The target is a bacterial acyltransferase.

Target sequence: MRGCYIQGKNGIEIGDYTQISANVGIQSAKHNLYNLRDYTLCKPIKIGEYCLVAMNVMILPEVELGDFTIVGAGAVVTRSFPEGHCVIAGNPAKKLRDLDPSECIRYKDENEYIGFIKKEKFEQYKRKYLK

Starting antibody Fv, numbered sequentially along each chain: VH: QVQLQQSGPELVKPGVSVKISCKASGYDFKYHDMYWVKQRPGQGLEWIGWIYPDDGETKYNEKFKGKATLTADTSSSTASMQLSSLTSEDSAVYFCARRYNQRLDYWGQGTSVTVSS VL: DIVLTQSPASLAVSLGQRATISCRASESLDLRTATFLNWYQQKPGQPPKLLIYRASNLASGIPARFSGSGSRTDFTLTINPVEADDVATYYCQQILHSPMTFGSGTKLEIK

Predicted starting complex, target first:
Amino acid sequence: MRGCYIQGKNGIEIGDYTQISANVGIQSAKHNLYNLRDYTLCKPIKIGEYCLVAMNVMILPEVELGDFTIVGAGAVVTRSFPEGHCVIAGNPAKKLRDLDPSECIRYKDENEYIGFIKKEKFEQYKRKYLK
Amino acid sequence: QVQLQQSGPELVKPGVSVKISCKASGYDFKYHDMYWVKQRPGQGLEWIGWIYPDDGETKYNEKFKGKATLTADTSSSTASMQLSSLTSEDSAVYFCARRYNQRLDYWGQGTSVTVSS
Amino acid sequence: DIVLTQSPASLAVSLGQRATISCRASESLDLRTATFLNWYQQKPGQPPKLLIYRASNLASGIPARFSGSGSRTDFTLTINPVEADDVATYYCQQILHSPMTFGSGTKLEIK
Repeated sequence: MRGCYIQGKNGIEIGDYTQISANVGIQSAKHNLYNLRDYTLCKPIKIGEYCLVAMNVMILPEVELGDFTIVGAGAVVTRSFPEGHCVIAGNPAKKLRDLDPSECIRYKDENEYIGFIKKEKFEQYKRKYLK
Repeated sequence: QVQLQQSGPELVKPGVSVKISCKASGYDFKYHDMYWVKQRPGQGLEWIGWIYPDDGETKYNEKFKGKATLTADTSSSTASMQLSSLTSEDSAVYFCARRYNQRLDYWGQGTSVTVSS
Repeated sequence: DIVLTQSPASLAVSLGQRATISCRASESLDLRTATFLNWYQQKPGQPPKLLIYRASNLASGIPARFSGSGSRTDFTLTINPVEADDVATYYCQQILHSPMTFGSGTKLEIK
């Protein structure tokens, strides 16, 4: 992951077929506000299967993202979206859309799809959610 | 307060078209799929399709392709369904409902359509 | 199309007693960690009202005497204790497979 900052002191779990783009920060621990040499115990960050984390995203401690979550470029994910099947974006990240589970493909051959998105739909999703 | 207010009852003749509206308030209309559901007495609930108002993307139950056309107007927060070439089989109550996290959490009051010969 | 078979088609229960409504799906409604089965209540002349989502989660504003359980293909809605306000038709609904489908309904009456 080129240009990415990953701080996994409290654990980071990333599900199968999840794609993480460049310049993504994943921070599983945070400093004690009154003693910067110390870290507060946090739950691990959990990212589900078939997620797409676009460029320049920051994922903060204790965040859980369910399966089939698209995180738009530049988003700052400050809270969890554990049900998945959604598009989130912005700072702080908010849900832009629920995805129809019947449209979310669980492929096993990575060459035919981009994440869970059929190739013919990907440019629409890229232009709308991943810029 | 989320509300979905549908247009009033329709009494129409076979072969014409009708347009049912569903005006949303109390939430961000363009970012939630709007579902449409048909209910005839004795046949239960049937899904017609959904529309994502922000870009107009739709998905239809194959049974209703050619029968139903879904549109949305984000400036008025109104979803609409046009039913074409009406027959007696189209007489029903039609509901709009908002999708939220894979469930239909708010429903319009329903619009009765009666096709009479 | 996914068929949701509800049983019984109608049910009469005394006030204060327990009602149990069954929904069986023709295919699994589980996808890894999620279950895509919801329950709705519909009173005459009214739209359906969400009761339970993801098989077992109580919707906002719904009394705790409603509960749901089950996974894969077999699901149960339980009302305990039954109150007069519960006279309605109950539908299960799946939203995993296209087309989205509803169960045939179970009518609850007070005896």

Every structure and outcome here was computed, and none rests on a binding measurement.

Trial 1 combined heavy-chain Arg99Leu in CDR-H3 with light-chain Arg32Gly in CDR-L1, giving a poorer predicted binder than the starting design. Arg99 had packed against the target's Asp100, and Arg32 had formed salt bridges with the target's Glu49 and Asp67. The variant could not be placed reliably. Removing positive charge beside acidic residues is a plausible cause, though the mutations could not be judged separately.

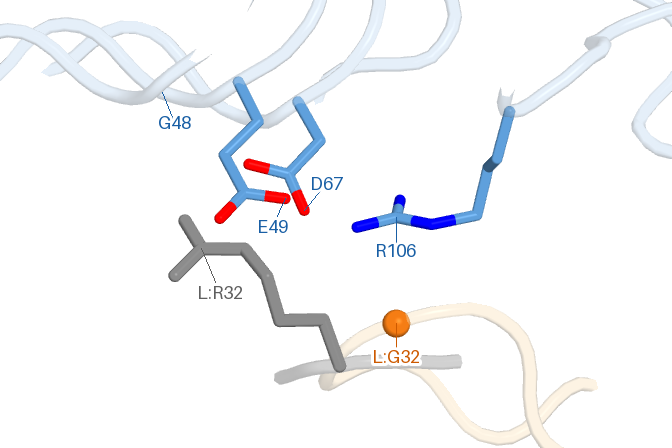
Light-chain Arg32Gly near target Glu49, Asp67 and Arg106, with the old side chain gray, the new one orange and target residues blue. Only one of the repeated predictions is pictured each time, with dashes for its possible hydrogen bonds; the description keeps to bonds found in a majority of the models.

In trial 2, heavy-chain Tyr52Arg and Glu57Asp, both in CDR-H2, were expected to reduce affinity. Tyr52 had hydrogen-bonded to the backbone of target Leu96 and leaned on target Arg97, with which Glu57 formed a salt bridge. No dependable binding geometry emerged. The new arginine may have repelled Arg97, or the shorter aspartate may have fallen short of it.

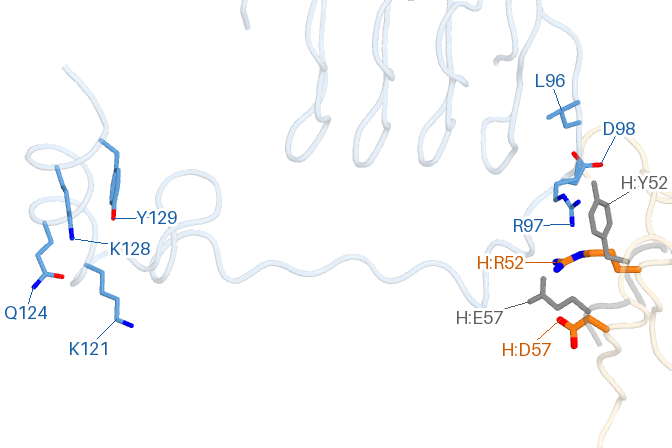
Heavy-chain Tyr52Arg and Glu57Asp with target Leu96, Arg97 and Lys128.

Trial 3 paired heavy-chain Arg103Ser in CDR-H3 with light-chain Ser98Gln in CDR-L3 and was computed to be strongly unfavorable. Arg103 had made a salt bridge with target Glu83, whereas Ser98 only grazed target Ser102. The variant's placement was uncertain. Losing the charge pair seemed the likelier cause, but crowding by the larger glutamine could not be excluded.

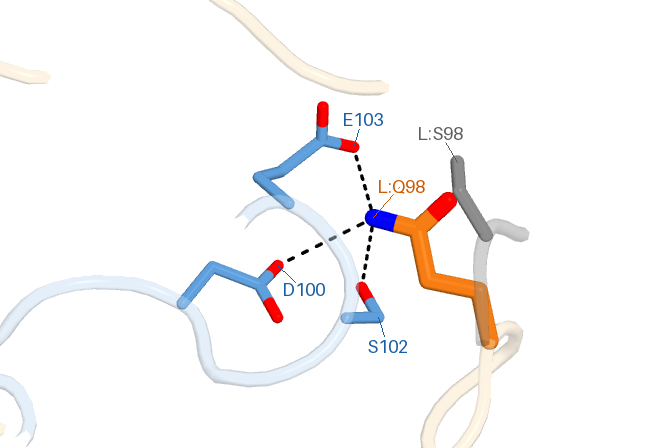
Light-chain Ser98Gln beside target Asp100, Ser102 and Glu103.

Trial 4, heavy-chain Tyr31Phe in CDR-H1, left predicted binding essentially unchanged. Either ring just brushed the target's Leu96 and Arg97, so the hydroxyl apparently contributed little in this setting. The starting design remained the running best.

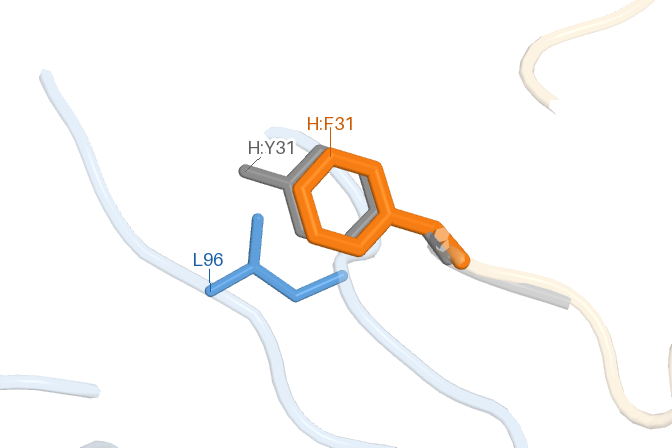
Heavy-chain Tyr31Phe next to target Leu96.

With heavy-chain Tyr52Asn and Arg99Lys in trial 5, the modelled interface deteriorated sharply. Tyr52 had engaged target Leu96 and Arg97, and Arg99 had rested on target Asp100, but the variant found no convincing position. Asparagine offers less packing surface than tyrosine, which may have mattered. Keeping a positive charge at heavy-chain position 99 was not enough to preserve the modelled complex.

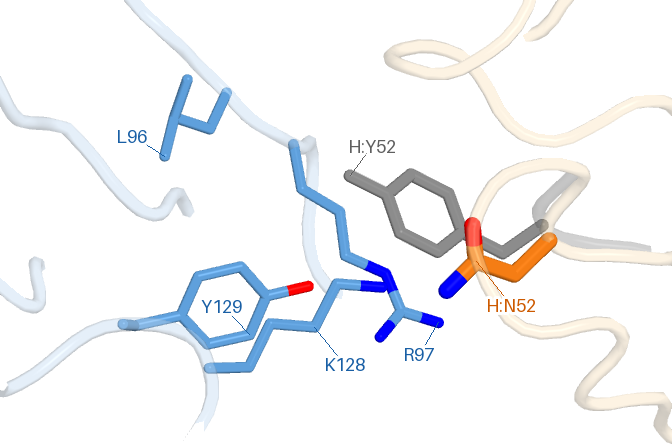
Heavy-chain Tyr52Asn, laid onto the earlier design's pose, with target Leu96, Arg97, Lys128 and Tyr129.

With heavy-chain Tyr52Leu and Gln102Asn, the latter in CDR-H3, trial 6 produced a better predicted binder. Leu52 still packed on target Arg97 and Asn102 on target Pro101, although the backbone hydrogen bonds to target Leu96 and Leu99 were lost.

The surroundings shifted too. Heavy-chain Trp50 and Arg99 let go of target Asp100, and Arg99 settled against target Asp98. Light-chain Leu31 gained packing on target Phe68, as did light-chain Leu96 on target Pro101. This added nonpolar contact may have outweighed the losses. Both mutations were carried forward in the new running best.

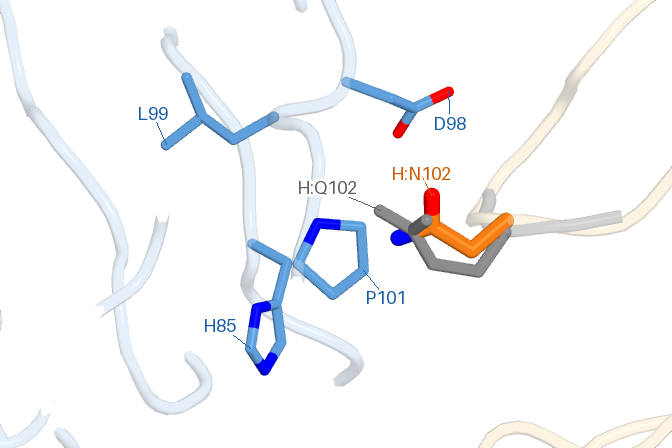
Heavy-chain Gln102Asn among target His85, Asp98, Leu99 and Pro101.

Trial 7 introduced light-chain Arg32Ser and Ser98Gly, which were expected to reduce affinity greatly. Arg32 had bridged the target's Glu49 and Asp67, while Ser98 had scarcely met target Ser102. The complex could no longer be modelled with confidence. As in trial 1, the result suggested that this acidic patch favors a long, positive side chain, although a second mutation again clouded the comparison.

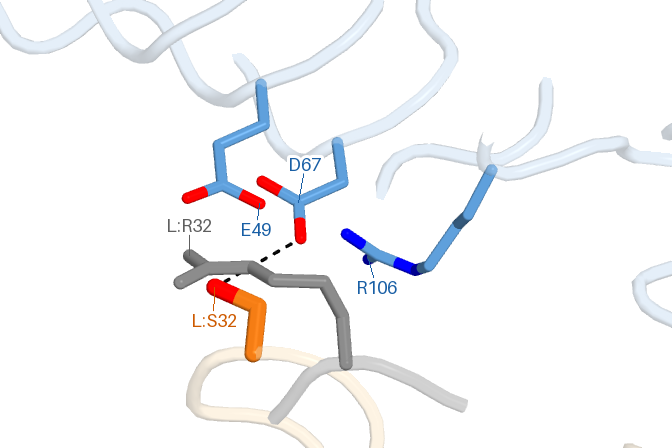
Light-chain Arg32Ser facing target Glu49, Asp67 and Arg106.

The variant in trial 8, with the heavy-chain reversion Leu52Tyr and light-chain Leu96Thr in CDR-L3, was expected to be a weaker binder. Tyr52 recovered its hydrogen bond to the backbone of target Leu96. However, light-chain Leu96 had packed on target Pro101 and shared a backbone hydrogen bond with target Ser102, and threonine hardly reached either. Light-chain Leu31 also left target Phe68, and light-chain Arg32 came close to the like-charged target Arg106. The restored bond apparently could not offset the poorer light-chain fit.

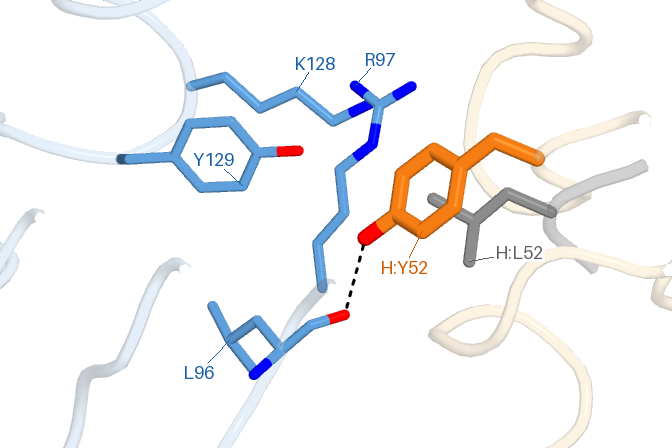
Heavy-chain Leu52Tyr with target Leu96, Arg97, Lys128 and Tyr129.

Heavy-chain Tyr100Thr in CDR-H3 and light-chain Phe36His in CDR-L1 made trial 9 a much poorer predicted binder. Tyr100 had only skimmed target Lys95 and Asp98, whereas Phe36 had packed against target His85 and Pro101. With no reliable model of the variant, one could only infer that a smaller, more polar ring might suit that surface less well than phenylalanine.

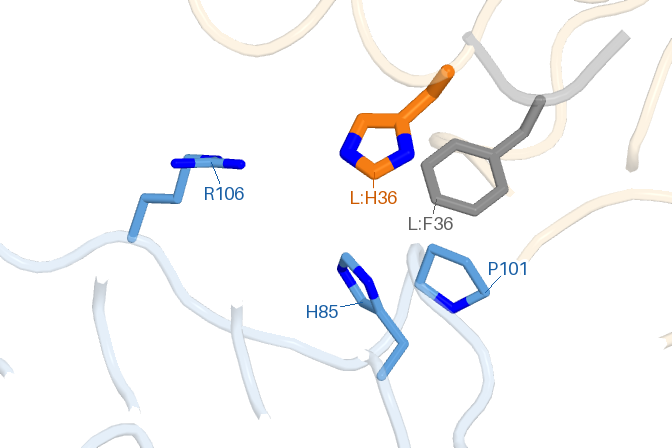
Light-chain Phe36His near target His85, Pro101 and Arg106.

Trial 10 tested heavy-chain Asn101Gly alone, in CDR-H3, and the modelled interface deteriorated. Asparagine had packed on target Glu83 and hydrogen-bonded to it and to target Lys95. Glycine kept only the backbone hydrogen bond to target Asp98. Heavy-chain Asn102 and light-chain Leu96 also lost their packing on target Pro101, and light-chain Leu31 lost target Phe68. A side chain here therefore seemed to steady the wider interface, perhaps partly by limiting loop flexibility.

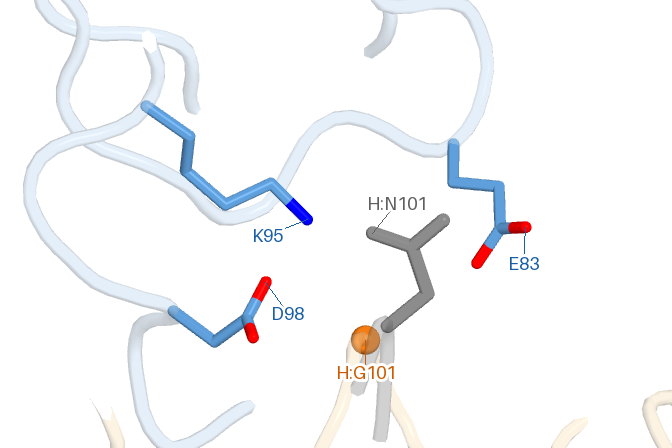
Heavy-chain Asn101Gly with target Glu83, Lys95 and Asp98.

Trial 11 repeated heavy-chain Tyr31Phe on the current running best, where it was computed to be unfavorable. Tyr31 now packed on target Leu96, but so did phenylalanine, so the contacts did not explain the decline. A mutation that was neutral in trial 4 carried a cost in this background.

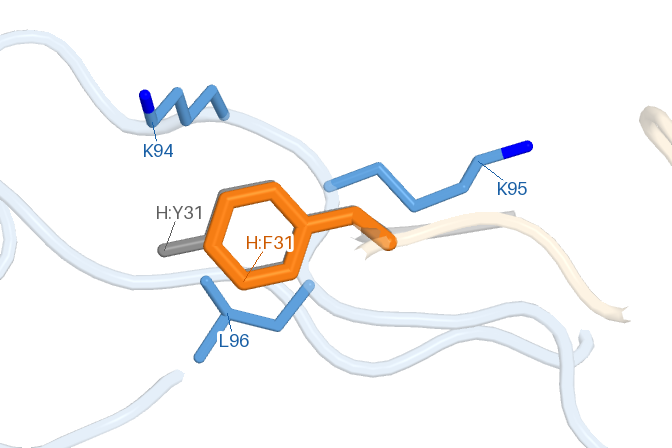
Heavy-chain Tyr31Phe beside target Lys94, Lys95 and Leu96.

In trial 12, heavy-chain Tyr31Phe together with Arg99Tyr was expected to give a far weaker binder. Tyr31 had lain against target Leu96, while Arg99 had packed on target Asp98 and hydrogen-bonded to the backbone of target Leu99. The variant had no well-defined position on the target. Since Tyr31Phe alone had cost less, the tyrosine at 99 probably added to the damage, perhaps because its rigid ring fitted poorly.

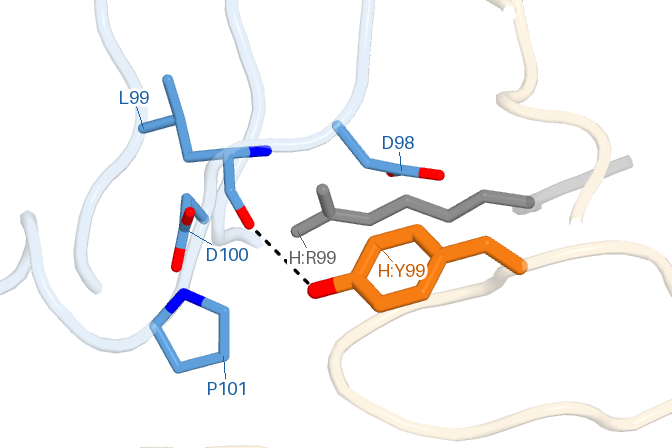
Heavy-chain Arg99Tyr against target Asp98, Leu99, Asp100 and Pro101.

Trial 13 joined light-chain Tyr53Asp in the framework with light-chain Arg54His in CDR-L2, and the modelled interface deteriorated badly. Arg54 had packed on target Glu83 and formed a salt bridge with it, with Tyr53 at the fringe of that contact. No trustworthy arrangement was found. Adding an acid while swapping arginine for a mostly neutral histidine plausibly turned attraction toward Glu83 into repulsion.

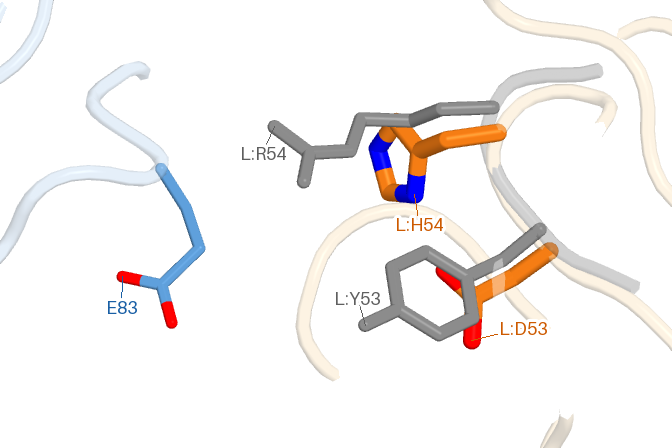
Light-chain Arg54His and Tyr53Asp around target Glu83.

Heavy-chain Arg99Asn, the sole mutation in trial 14, was expected to enhance affinity. Arginine's packing on target Asp98 and its hydrogen bond to the backbone of target Leu99 gave way to a faint touch on Asp98. Heavy-chain Asp33 also lost its salt bridge with target Arg97. The contacts thus did not account for the gain. A compact polar residue may simply fit more easily here, which would agree with the earlier leucine, lysine and tyrosine variants, though each of those carried another mutation. This design became the running best.

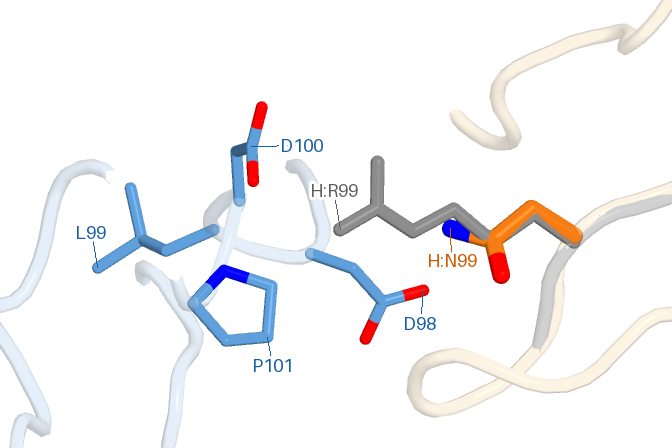
Heavy-chain Arg99Asn alongside target Asp98, Leu99, Asp100 and Pro101.

Light-chain Phe36Tyr and Arg54Ile, in trial 15, were computed to be highly unfavorable. Phe36 had covered target His85 and Pro101, and Arg54 had held target Glu83 through packing, a salt bridge and a hydrogen bond to its backbone. How the variant would sit remained unresolved. Isoleucine can make neither polar interaction, which offered a likely explanation, although the hydroxyl added at 36 may also have interfered.

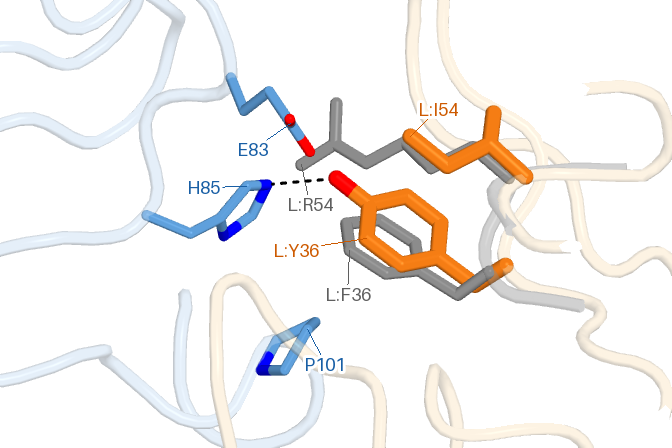
Light-chain Phe36Tyr and Arg54Ile with target Glu83, His85 and Pro101.

Trial 16 placed light-chain Ile95Val and Leu96Trp in CDR-L3, yielding a far poorer predicted binder. Ile95 had made only glancing contact with target Asp100 and Pro101, while Leu96 had packed on Pro101 and shared a backbone hydrogen bond with target Ser102. The variant did not settle into a credible complex. Tryptophan may be too large where threonine had seemed too small, though neither was tested alone.

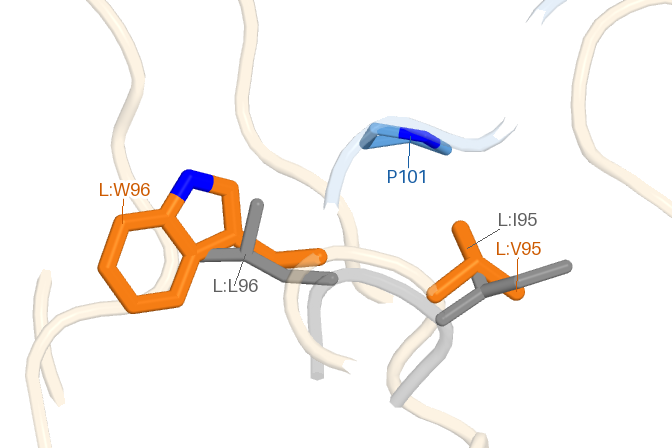
Light-chain Leu96Trp and Ile95Val near target Pro101.

With heavy-chain Tyr100Asp and Asn101Arg in trial 17, the modelled interface improved. Where tyrosine had barely reached target Lys95 and Asp98, the aspartate formed a salt bridge with Lys95, despite lying near the like-charged Asp98. Arg101 lost asparagine's hydrogen bond to Lys95 but added a salt bridge to target Glu83, keeping the packing on Glu83 and the backbone hydrogen bond to Asp98. Complementary charges probably drove the gain, though neither mutation could be credited alone. Both were kept.

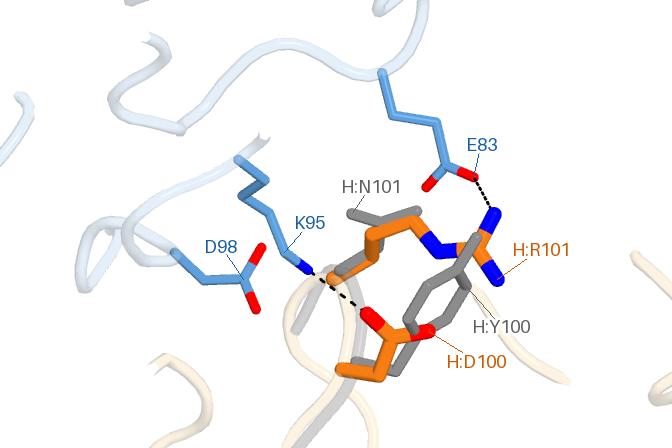
Heavy-chain Asn101Arg and Tyr100Asp with target Glu83, Lys95 and Asp98.

The trial 17 design was the best overall and a far better predicted binder than the start, although its interface was modelled with only moderate confidence. It carried heavy-chain Tyr52Leu, Arg99Asn, Tyr100Asp, Asn101Arg and Gln102Asn, with the light chain unchanged.

Final sequence: VH: QVQLQQSGPELVKPGVSVKISCKASGYDFKYHDMYWVKQRPGQGLEWIGWILPDDGETKYNEKFKGKATLTADTSSSTASMQLSSLTSEDSAVYFCARNDRNRLDYWGQGTSVTVSS VL: DIVLTQSPASLAVSLGQRATISCRASESLDLRTATFLNWYQQKPGQPPKLLIYRASNLASGIPARFSGSGSRTDFTLTINPVEADDVATYYCQQILHSPMTFGSGTKLEIK

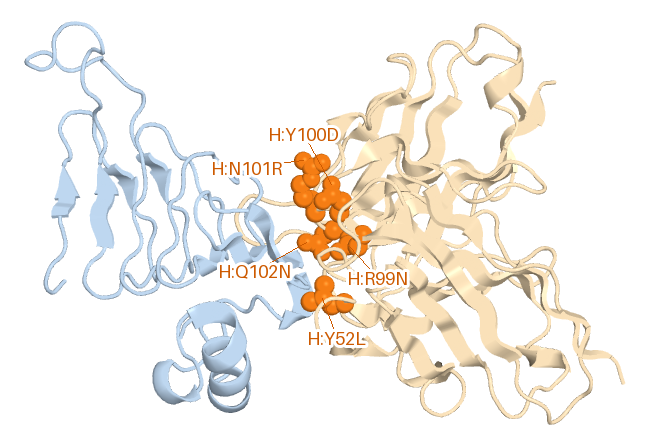
The whole final complex, with the target pale blue, the binder pale orange and side chains that differ from the start as orange spheres.

For this target, the predictions favored matching each charged patch with its opposite. Target Glu83 was met by heavy-chain Arg101 and Arg103 and light-chain Arg54, target Glu49 and Asp67 by light-chain Arg32, and target Asp100 and Glu103 by heavy-chain Lys59. Acidic heavy-chain residues faced the target's basic ones: Asp100 at Lys95, Glu57 at Arg97, and Asp54 and Asp55 at Lys128.

They also favored snug packing, with light-chain Phe36 and Leu96 and heavy-chain Asn102 around target Pro101, and light-chain Leu31 on target Phe68. Heavy-chain Tyr31 and Leu52 covered the target's Leu96 and Arg97, and a small asparagine was preferred to arginine at heavy-chain 99. The predictions argued against removing the arginines at the acidic patches, resizing light-chain Leu96, making light-chain Phe36 more polar, or placing tyrosine at heavy-chain 99, though these lessons came from paired mutations. Single mutations spoke more directly against glycine at heavy-chain 101 and, depending on the background, phenylalanine at heavy-chain 31.